The target was bacterial pseudoazurin.

Target sequence: MKKYLTKTLFLVVCAFSVVSHAAEHTVKMLNSGKNGSMVFEPAVLKVSVGDTVKFEATDGGHNSASIPGLIPAGAKAWQGNLNQDIAVKFDKEGVYVYQCTPHVVLAMVGVVVVGDATNLEEIKQSSAQLQKSFVMNQDRLGTYLATLK

Starting minibinder: QNFEEKKKLLEEKFPDFSDTVKIVMRLAKELLEEGSSKEEAEEKAEKVLDKMLEQYEKMKKKQ

Predicted starting complex, target first:
Amino acid sequence: MKKYLTKTLFLVVCAFSVVSHAAEHTVKMLNSGKNGSMVFEPAVLKVSVGDTVKFEATDGGHNSASIPGLIPAGAKAWQGNLNQDIAVKFDKEGVYVYQCTPHVVLAMVGVVVVGDATNLEEIKQSSAQLQKSFVMNQDRLGTYLATLK
Amino acid sequence: QNFEEKKKLLEEKFPDFSDTVKIVMRLAKELLEEGSSKEEAEEKAEKVLDKMLEQYEKMKKKQ
């Protein structure tokens, strides 16, 4: 009786996995930060599937918008308004490149990696044309993507 | 001259972005310090202002 009850309790305890709650992360939209002028901070953010990222309008004149063709296939796009916070839930695994729409010419871009970077090679190849459109900070996005494996 | 007119237009149409114009001017100064000619730095700064005006007009049309 005691041996049987002890074994049963051990199996129940081992079956209790830690239930993780979805996390909320903050990305600031800044005129100046760690990586220079016109930046998202953190510029490269790794999150889990189901997490939310709040893009915070810390400085004026910015938005956050996904870049067509630079998010995982089937992922939900987003487009925030200028001077407004936007919270985006990430349910699709992969690498997302996004922008401040009026400041993309200054390479005001950021990267969110959800789970594994399953589409990284496609993103590196597809972002080459976007990088050519930058008038300043042309190496910035390439540097961000190079931090990923 | 032309840069100042575009700067003023951007500030008048989109007052939220006056700090952006200051940052573009700072970036132009950095280009001079790195060895760009005055003409090159002014051309890049003006091109940035043109592209920003274009993007702001597109954003207003989608509203």

All structures and changes in binding described here were computed, and none was measured in the lab.

When introduced into the starting binder, K13Y/T20A/Q55K impaired predicted binding. In the binder's second helix, T20 had touched target M38 and hydrogen-bonded to target H103. Alanine stayed against H103 but had no hydroxyl to form the bond. K55, in the third helix, added target T101 to the position's contact with P102, while position 13, in the first helix, remained off the interface. The lost hydrogen bond was a plausible cause, though no edit was isolated. The starting design remained the reference, the best design so far and the base for the next mutant.

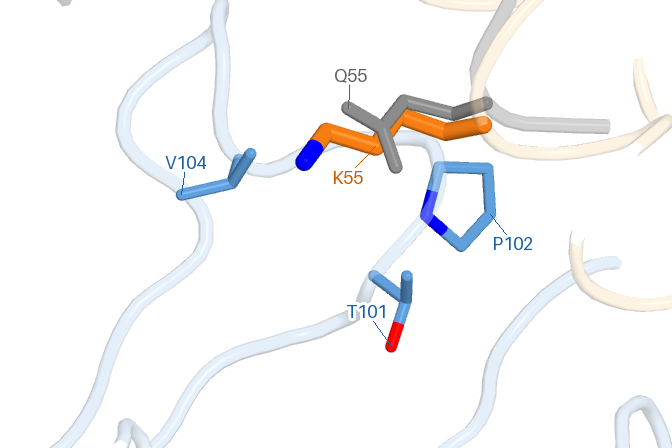
Q55K is shown with the old side chain in gray, the new one in orange, and target T101, P102 and V104 in blue. In every panel, a dashed line is a polar contact in that particular model; the text counts only contacts that most of the models share.

Introducing T20I/Y56F/M59N gave a steep decline in predicted binding, and the mutant could not be placed reliably on the target. In the reference, binder T20 and Y56 both hydrogen-bonded to target H103, and binder M59 lay against target L82, T101 and P102. The edits removed both hydroxyls and made position 59 shorter and polar, any of which could have mattered.

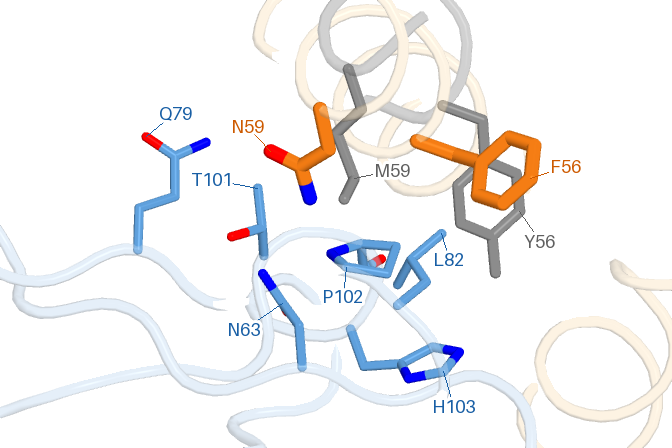
M59N and Y56F are overlaid on the reference pose near target L82, T101, P102 and H103.

The M52R mutant was predicted to be far less able to bind. M52, in the binder's third helix, had rested against target H103, and with arginine no dependable binding arrangement emerged. A long, charged side chain probably fitted poorly where a flexible, nonpolar one had been.

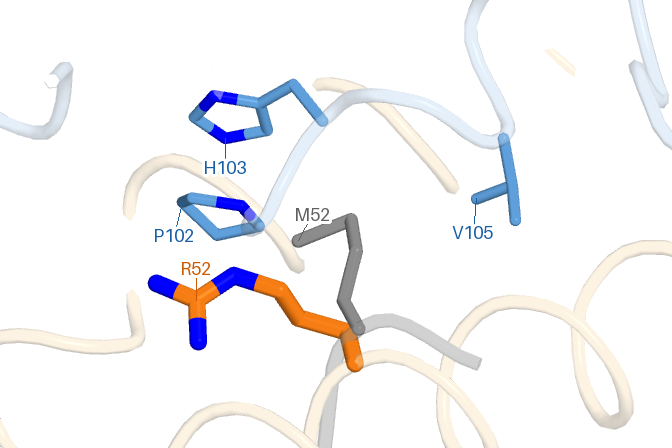
M52R is shown beside target P102, H103 and V105.

When introduced into the binder, D19P improved predicted binding. The aspartate, early in the second helix, had only grazed target N31, whereas proline settled against it. Binder D16 also gained contact with target G60 and G61, and binder F17 with target P102, although other contacts lapsed, including that of binder T20 with target M38. Proline may have offered a compact surface while restraining the backbone in a useful shape. This mutant became the reference.

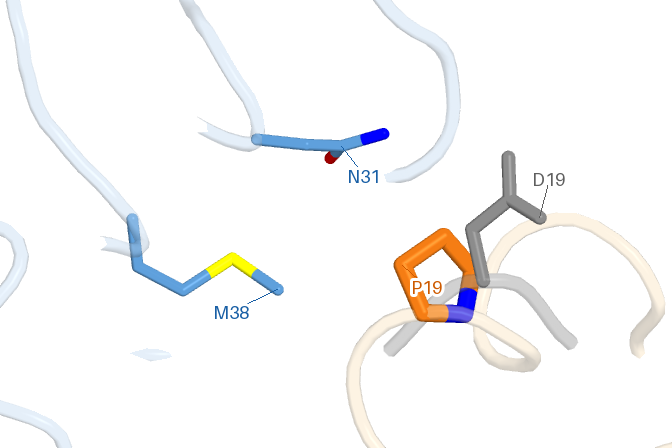
D19P is shown beside target N31 and M38.

Introducing K51Y/M52F/Q63L brought a large drop in modelled binding. Binder Y51 touched target V105, as lysine had. F52 kept target P102 and reached V105 and L106, but lost methionine's contact with H103. At the binder's C-terminus, L63 newly met target N81. The rigid rings may have disturbed the fit around target H103, though the edits' effects could not be separated.

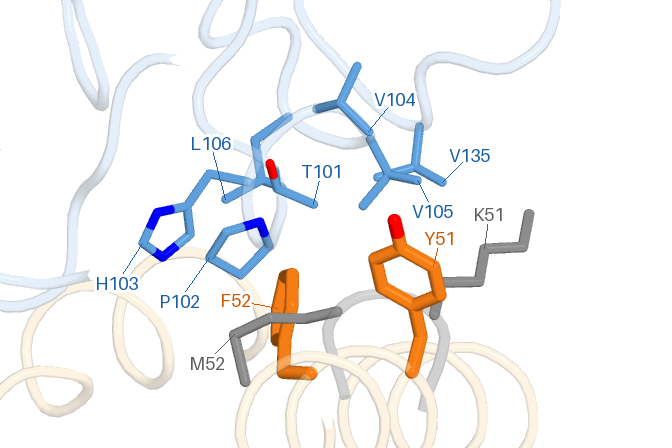
M52F and K51Y are shown among target P102, H103, V105 and L106.

The K51I mutant was expected to bind much less well than the reference. Either side chain at this third-helix position touched target V105. Nearby, target P102 lost its contact with binder M52 and gained one with binder Q55. Isoleucine would ordinarily suit a neighboring valine, and these small shifts did not explain so large a loss.

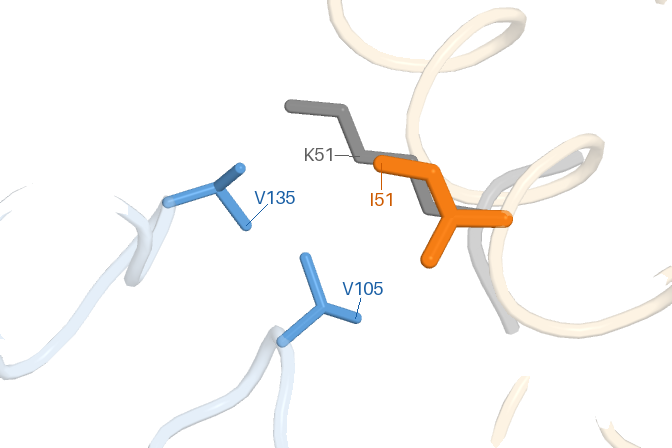
K51I is shown beside target V105 and V135.

When built into the reference, I23D/V48W/Q63H severely impaired predicted binding and left the binder's placement uncertain. Binder I23 had nestled against target S37, M38 and M136, and binder V48 against target V135, while Q63 had no lasting partner. A charge between the methionines or a bulky ring in place of valine could each have spoiled this largely nonpolar patch.

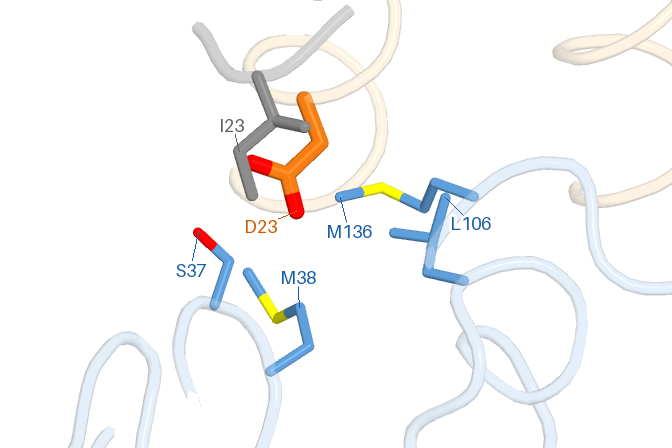
I23D is shown among target S37, M38, L106 and M136.

Introducing D16E produced a decline in computed binding. D16, near the start of the binder's second helix, had lain against target G60 and G61 and hydrogen-bonded to target N83. Glutamate retained only the G61 contact. Since the charge was unchanged, the extra methylene probably carried the carboxylate out of position for the bond.

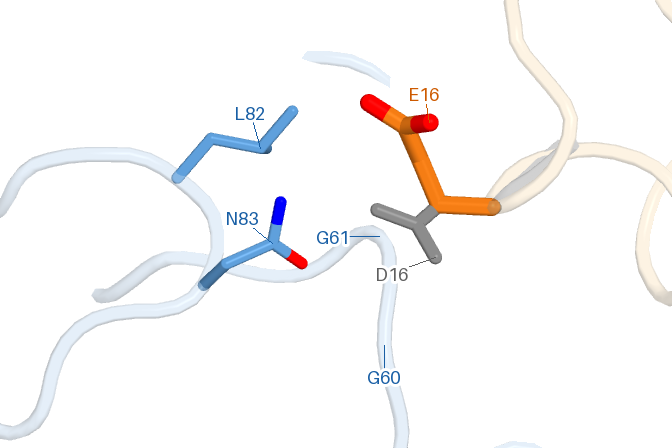
D16E is shown beside target G60, G61, L82 and N83.

The T20P/K51M/M59N mutant was predicted to be far less able to bind, with no trustworthy model of the complex. In the reference, binder T20 hydrogen-bonded to target H103, K51 touched target V105, and M59 spanned target N63, L82, T101 and P102. Proline removed the hydroxyl and, directly after P19, may have distorted the helix. Asparagine again gave up methionine's reach, but no single edit could be blamed.

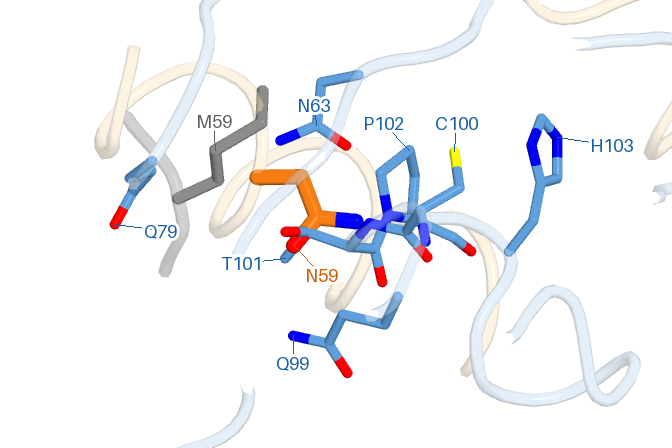
M59N is overlaid on the reference pose near target N63, T101 and P102.

When introduced into the binder, I23L had essentially no effect on predicted binding. Leucine met target S37, M38 and M136 just as isoleucine had, suggesting that this patch tolerated a change in aliphatic branching. The reference kept I23.

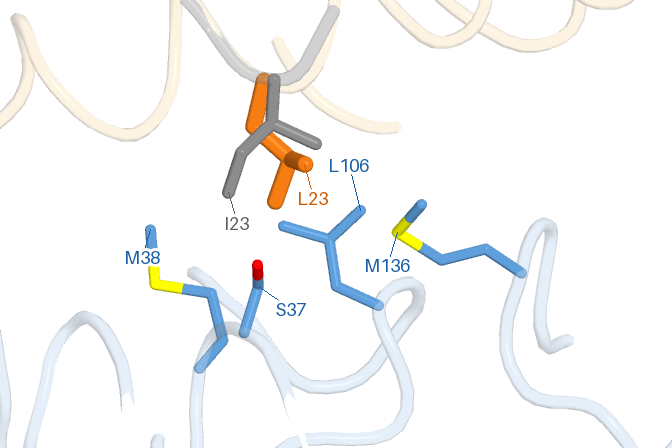
I23L is shown among target S37, M38, L106 and M136.

Introducing V24A gave an improvement in predicted binding. Neither residue at this second-helix position made steady contact with the target, so the effect was probably indirect. Binder M52 gained target V105 and L106, and binder Q55 gained target P102, while binder F17 withdrew from target G61, P102 and H103. The smaller side chain may have let the helices settle differently. V24A joined D19P in the reference.

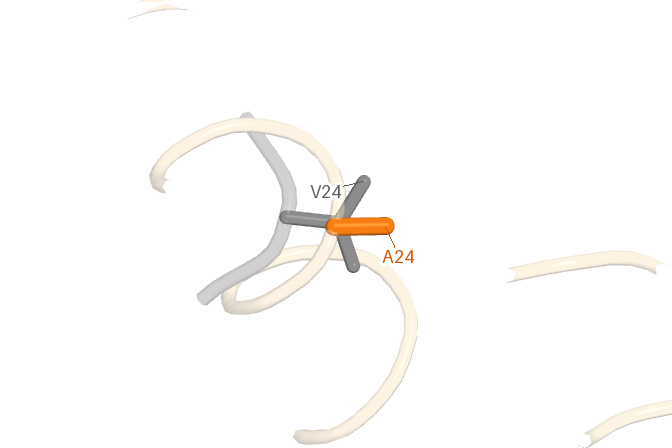
V24A is shown with no target residue close enough to be drawn.

The K60L mutant was expected to bind about as well as the reference. Late in the binder's third helix, both lysine and leucine touched target L82, so the charge seemed dispensable. Some contacts elsewhere disappeared, including the hydrogen bond from binder D16 to target N83, without an evident net cost. The edit was not kept.

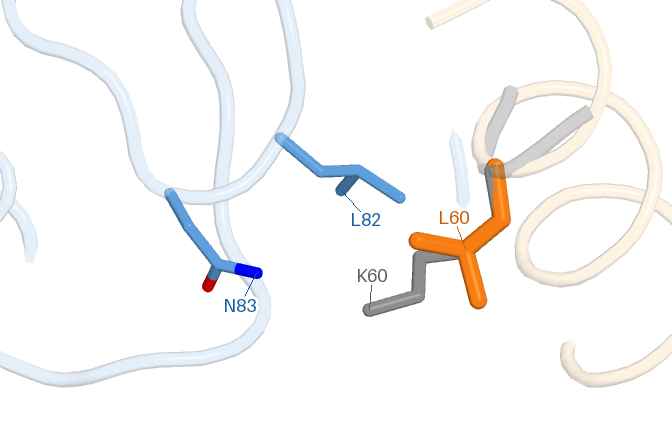
K60L is shown beside target L82 and N83.

When built into the reference, V48Y/Y56F/Q63R sharply impaired modelled binding, and no reliable placement was found. Binder V48 had touched target V135, and binder Y56 target L82. By now binder Q63 lay against target N81 and L82 and hydrogen-bonded to the L82 backbone. Crowding at position 48, the missing tyrosine hydroxyl and loss of the terminal glutamine were all possible causes.

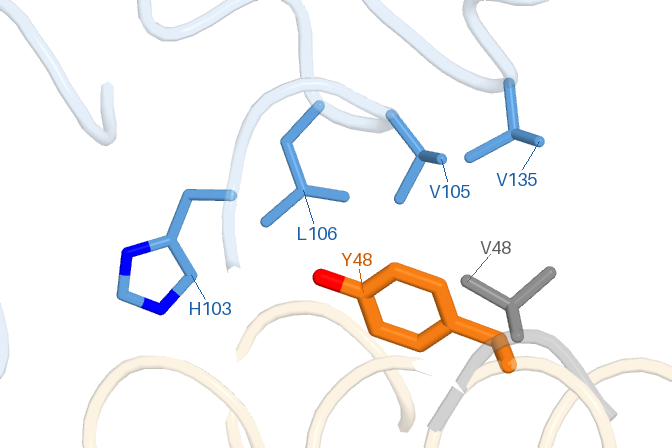
V48Y is overlaid on the reference pose near target V105, L106 and V135.

Introducing L27R led to a large decline in predicted binding. L27, in the binder's second helix, had leaned on target M136, whereas arginine found no steady partner. A helical turn away, binder I23 also lost target L106 and M136. The charged side chain apparently loosened the surrounding hydrophobic patch as well as its own site.

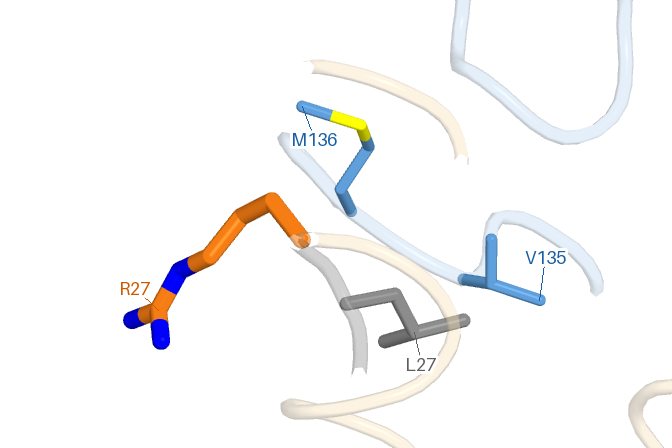
L27R is shown beside target V135 and M136.

The D16Y/R26M/E30Q mutant was computed to be much less able to bind. All three edits lay in the binder's second helix. Y16 kept target G60 and G61 and reached L82, but lost the hydrogen bond to N83. M26 gave up arginine's hydrogen bond to target S37, and Q30 lost a glancing contact with target M136. Binder M52 also slipped off target V105 and L106. The added aromatic surface seemed a poor exchange for these interactions.

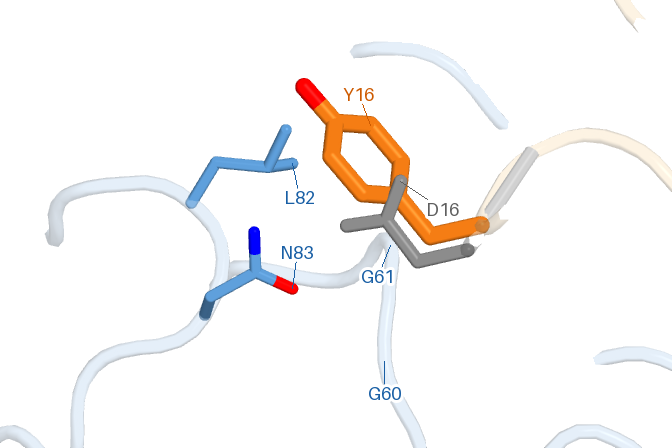
D16Y is shown beside target G60, G61, L82 and N83.

When introduced into the binder, D16R/T20N/Q63I greatly impaired predicted binding. Binder R16 left target G60 and G61 and merely brushed N83, while I63 lost glutamine's hold on target N81 and L82. N20 still hydrogen-bonded to target H103, and binder Y56 gained a bond to the target G61 backbone. The losses at positions 16 and 63 therefore looked the likelier causes, although T20N could not be excluded.

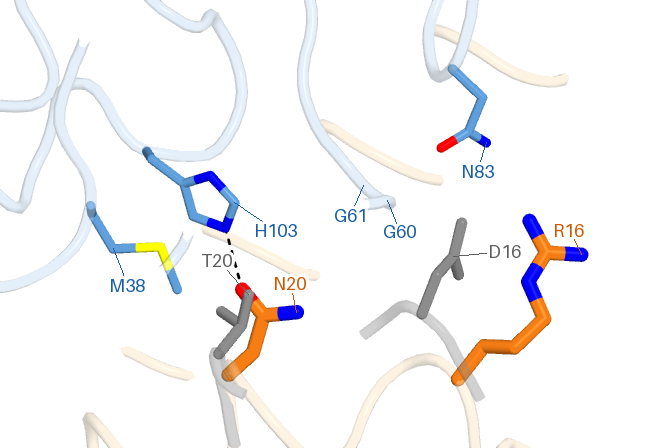
D16R and T20N are shown near target G60, G61, N83 and H103.

Introducing I23V gave no appreciable shift in computed binding. Although smaller, valine preserved isoleucine's contacts with target M38, L106 and M136. As with leucine, nonpolar character seemed to matter more than exact shape. I23 stayed in the reference.

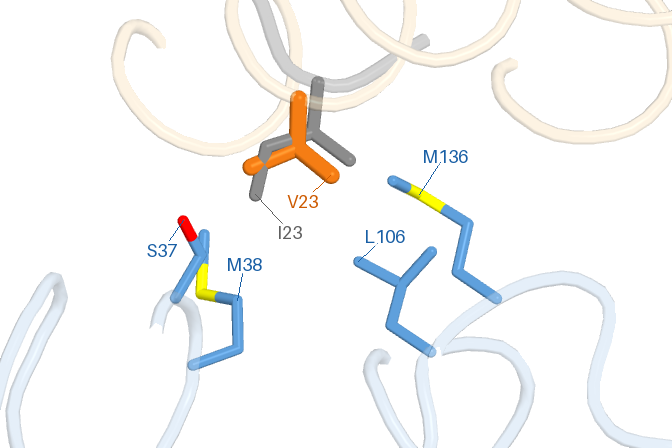
I23V is shown among target S37, M38, L106 and M136.

The K7A/K51I/Q55K mutant was predicted to be better able to bind, and it became the reference. Position 7, in the binder's first helix, stayed off the interface. I51 kept the contact with target V105, and K55 reached target T101 as well as P102, perhaps through its long aliphatic stem. Yet K51I alone had been strongly unfavorable before V24A was present, and Q55K had been part of an unfavorable mutant. The changed background or the combination may have made the difference, but the contacts did not settle this.

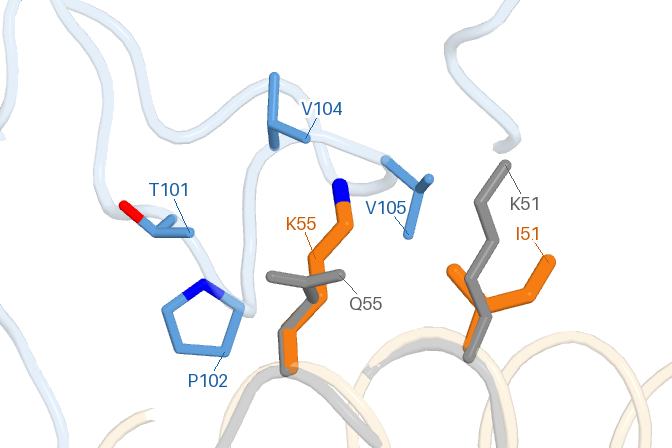
Q55K and K51I are shown beside target T101, P102, V104 and V105.

The best design overall carried K7A/D19P/V24A/K51I/Q55K and was predicted to bind far better than the starting binder, with a confidently modelled interface.

Final sequence: QNFEEKAKLLEEKFPDFSPTVKIAMRLAKELLEEGSSKEEAEEKAEKVLDIMLEKYEKMKKKQ

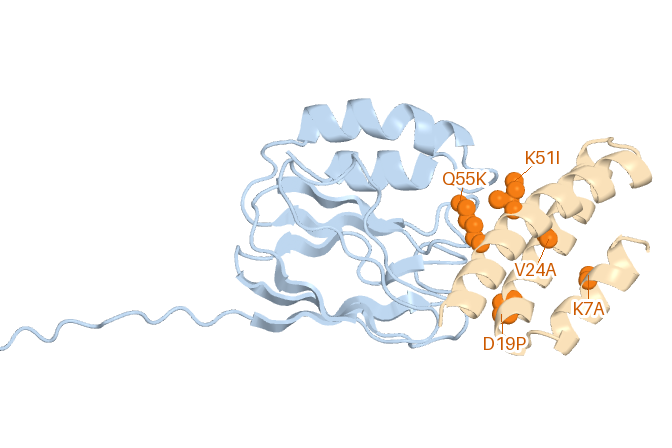
The final complex is shown with the target in pale blue, the binder in pale orange, and side chains that differ from the start as orange spheres.

Taken together, the predictions favored a binder whose second and third helices presented nonpolar side chains to the target's loops. Position 23 accepted isoleucine, leucine or valine against target M38 and M136, with binder L27 also on M136 and V48 on target V135. Flexible methionines suited position 52, against target P102, V105 and L106, and position 59, against target N63, L82 and T101. Binder Y56, along with lysine or leucine at 60, covered target L82. Proline at 19 and alanine at 24 each helped as single edits, whereas I51 and K55 were favored only in combination, alongside A7 and A24.

The favored polar contacts joined binder D16 to target N83, binder T20 to target H103, and binder Q63 to the target L82 backbone. Of these positions only 16 was edited alone, and there even glutamate was disfavored. The predictions argued most clearly against arginine at binder positions 27 and 52. With less certainty, because the edits came in groups, they also argued against aspartate at 23, large aromatics at 48, asparagine at 59, and replacing T20 or Q63.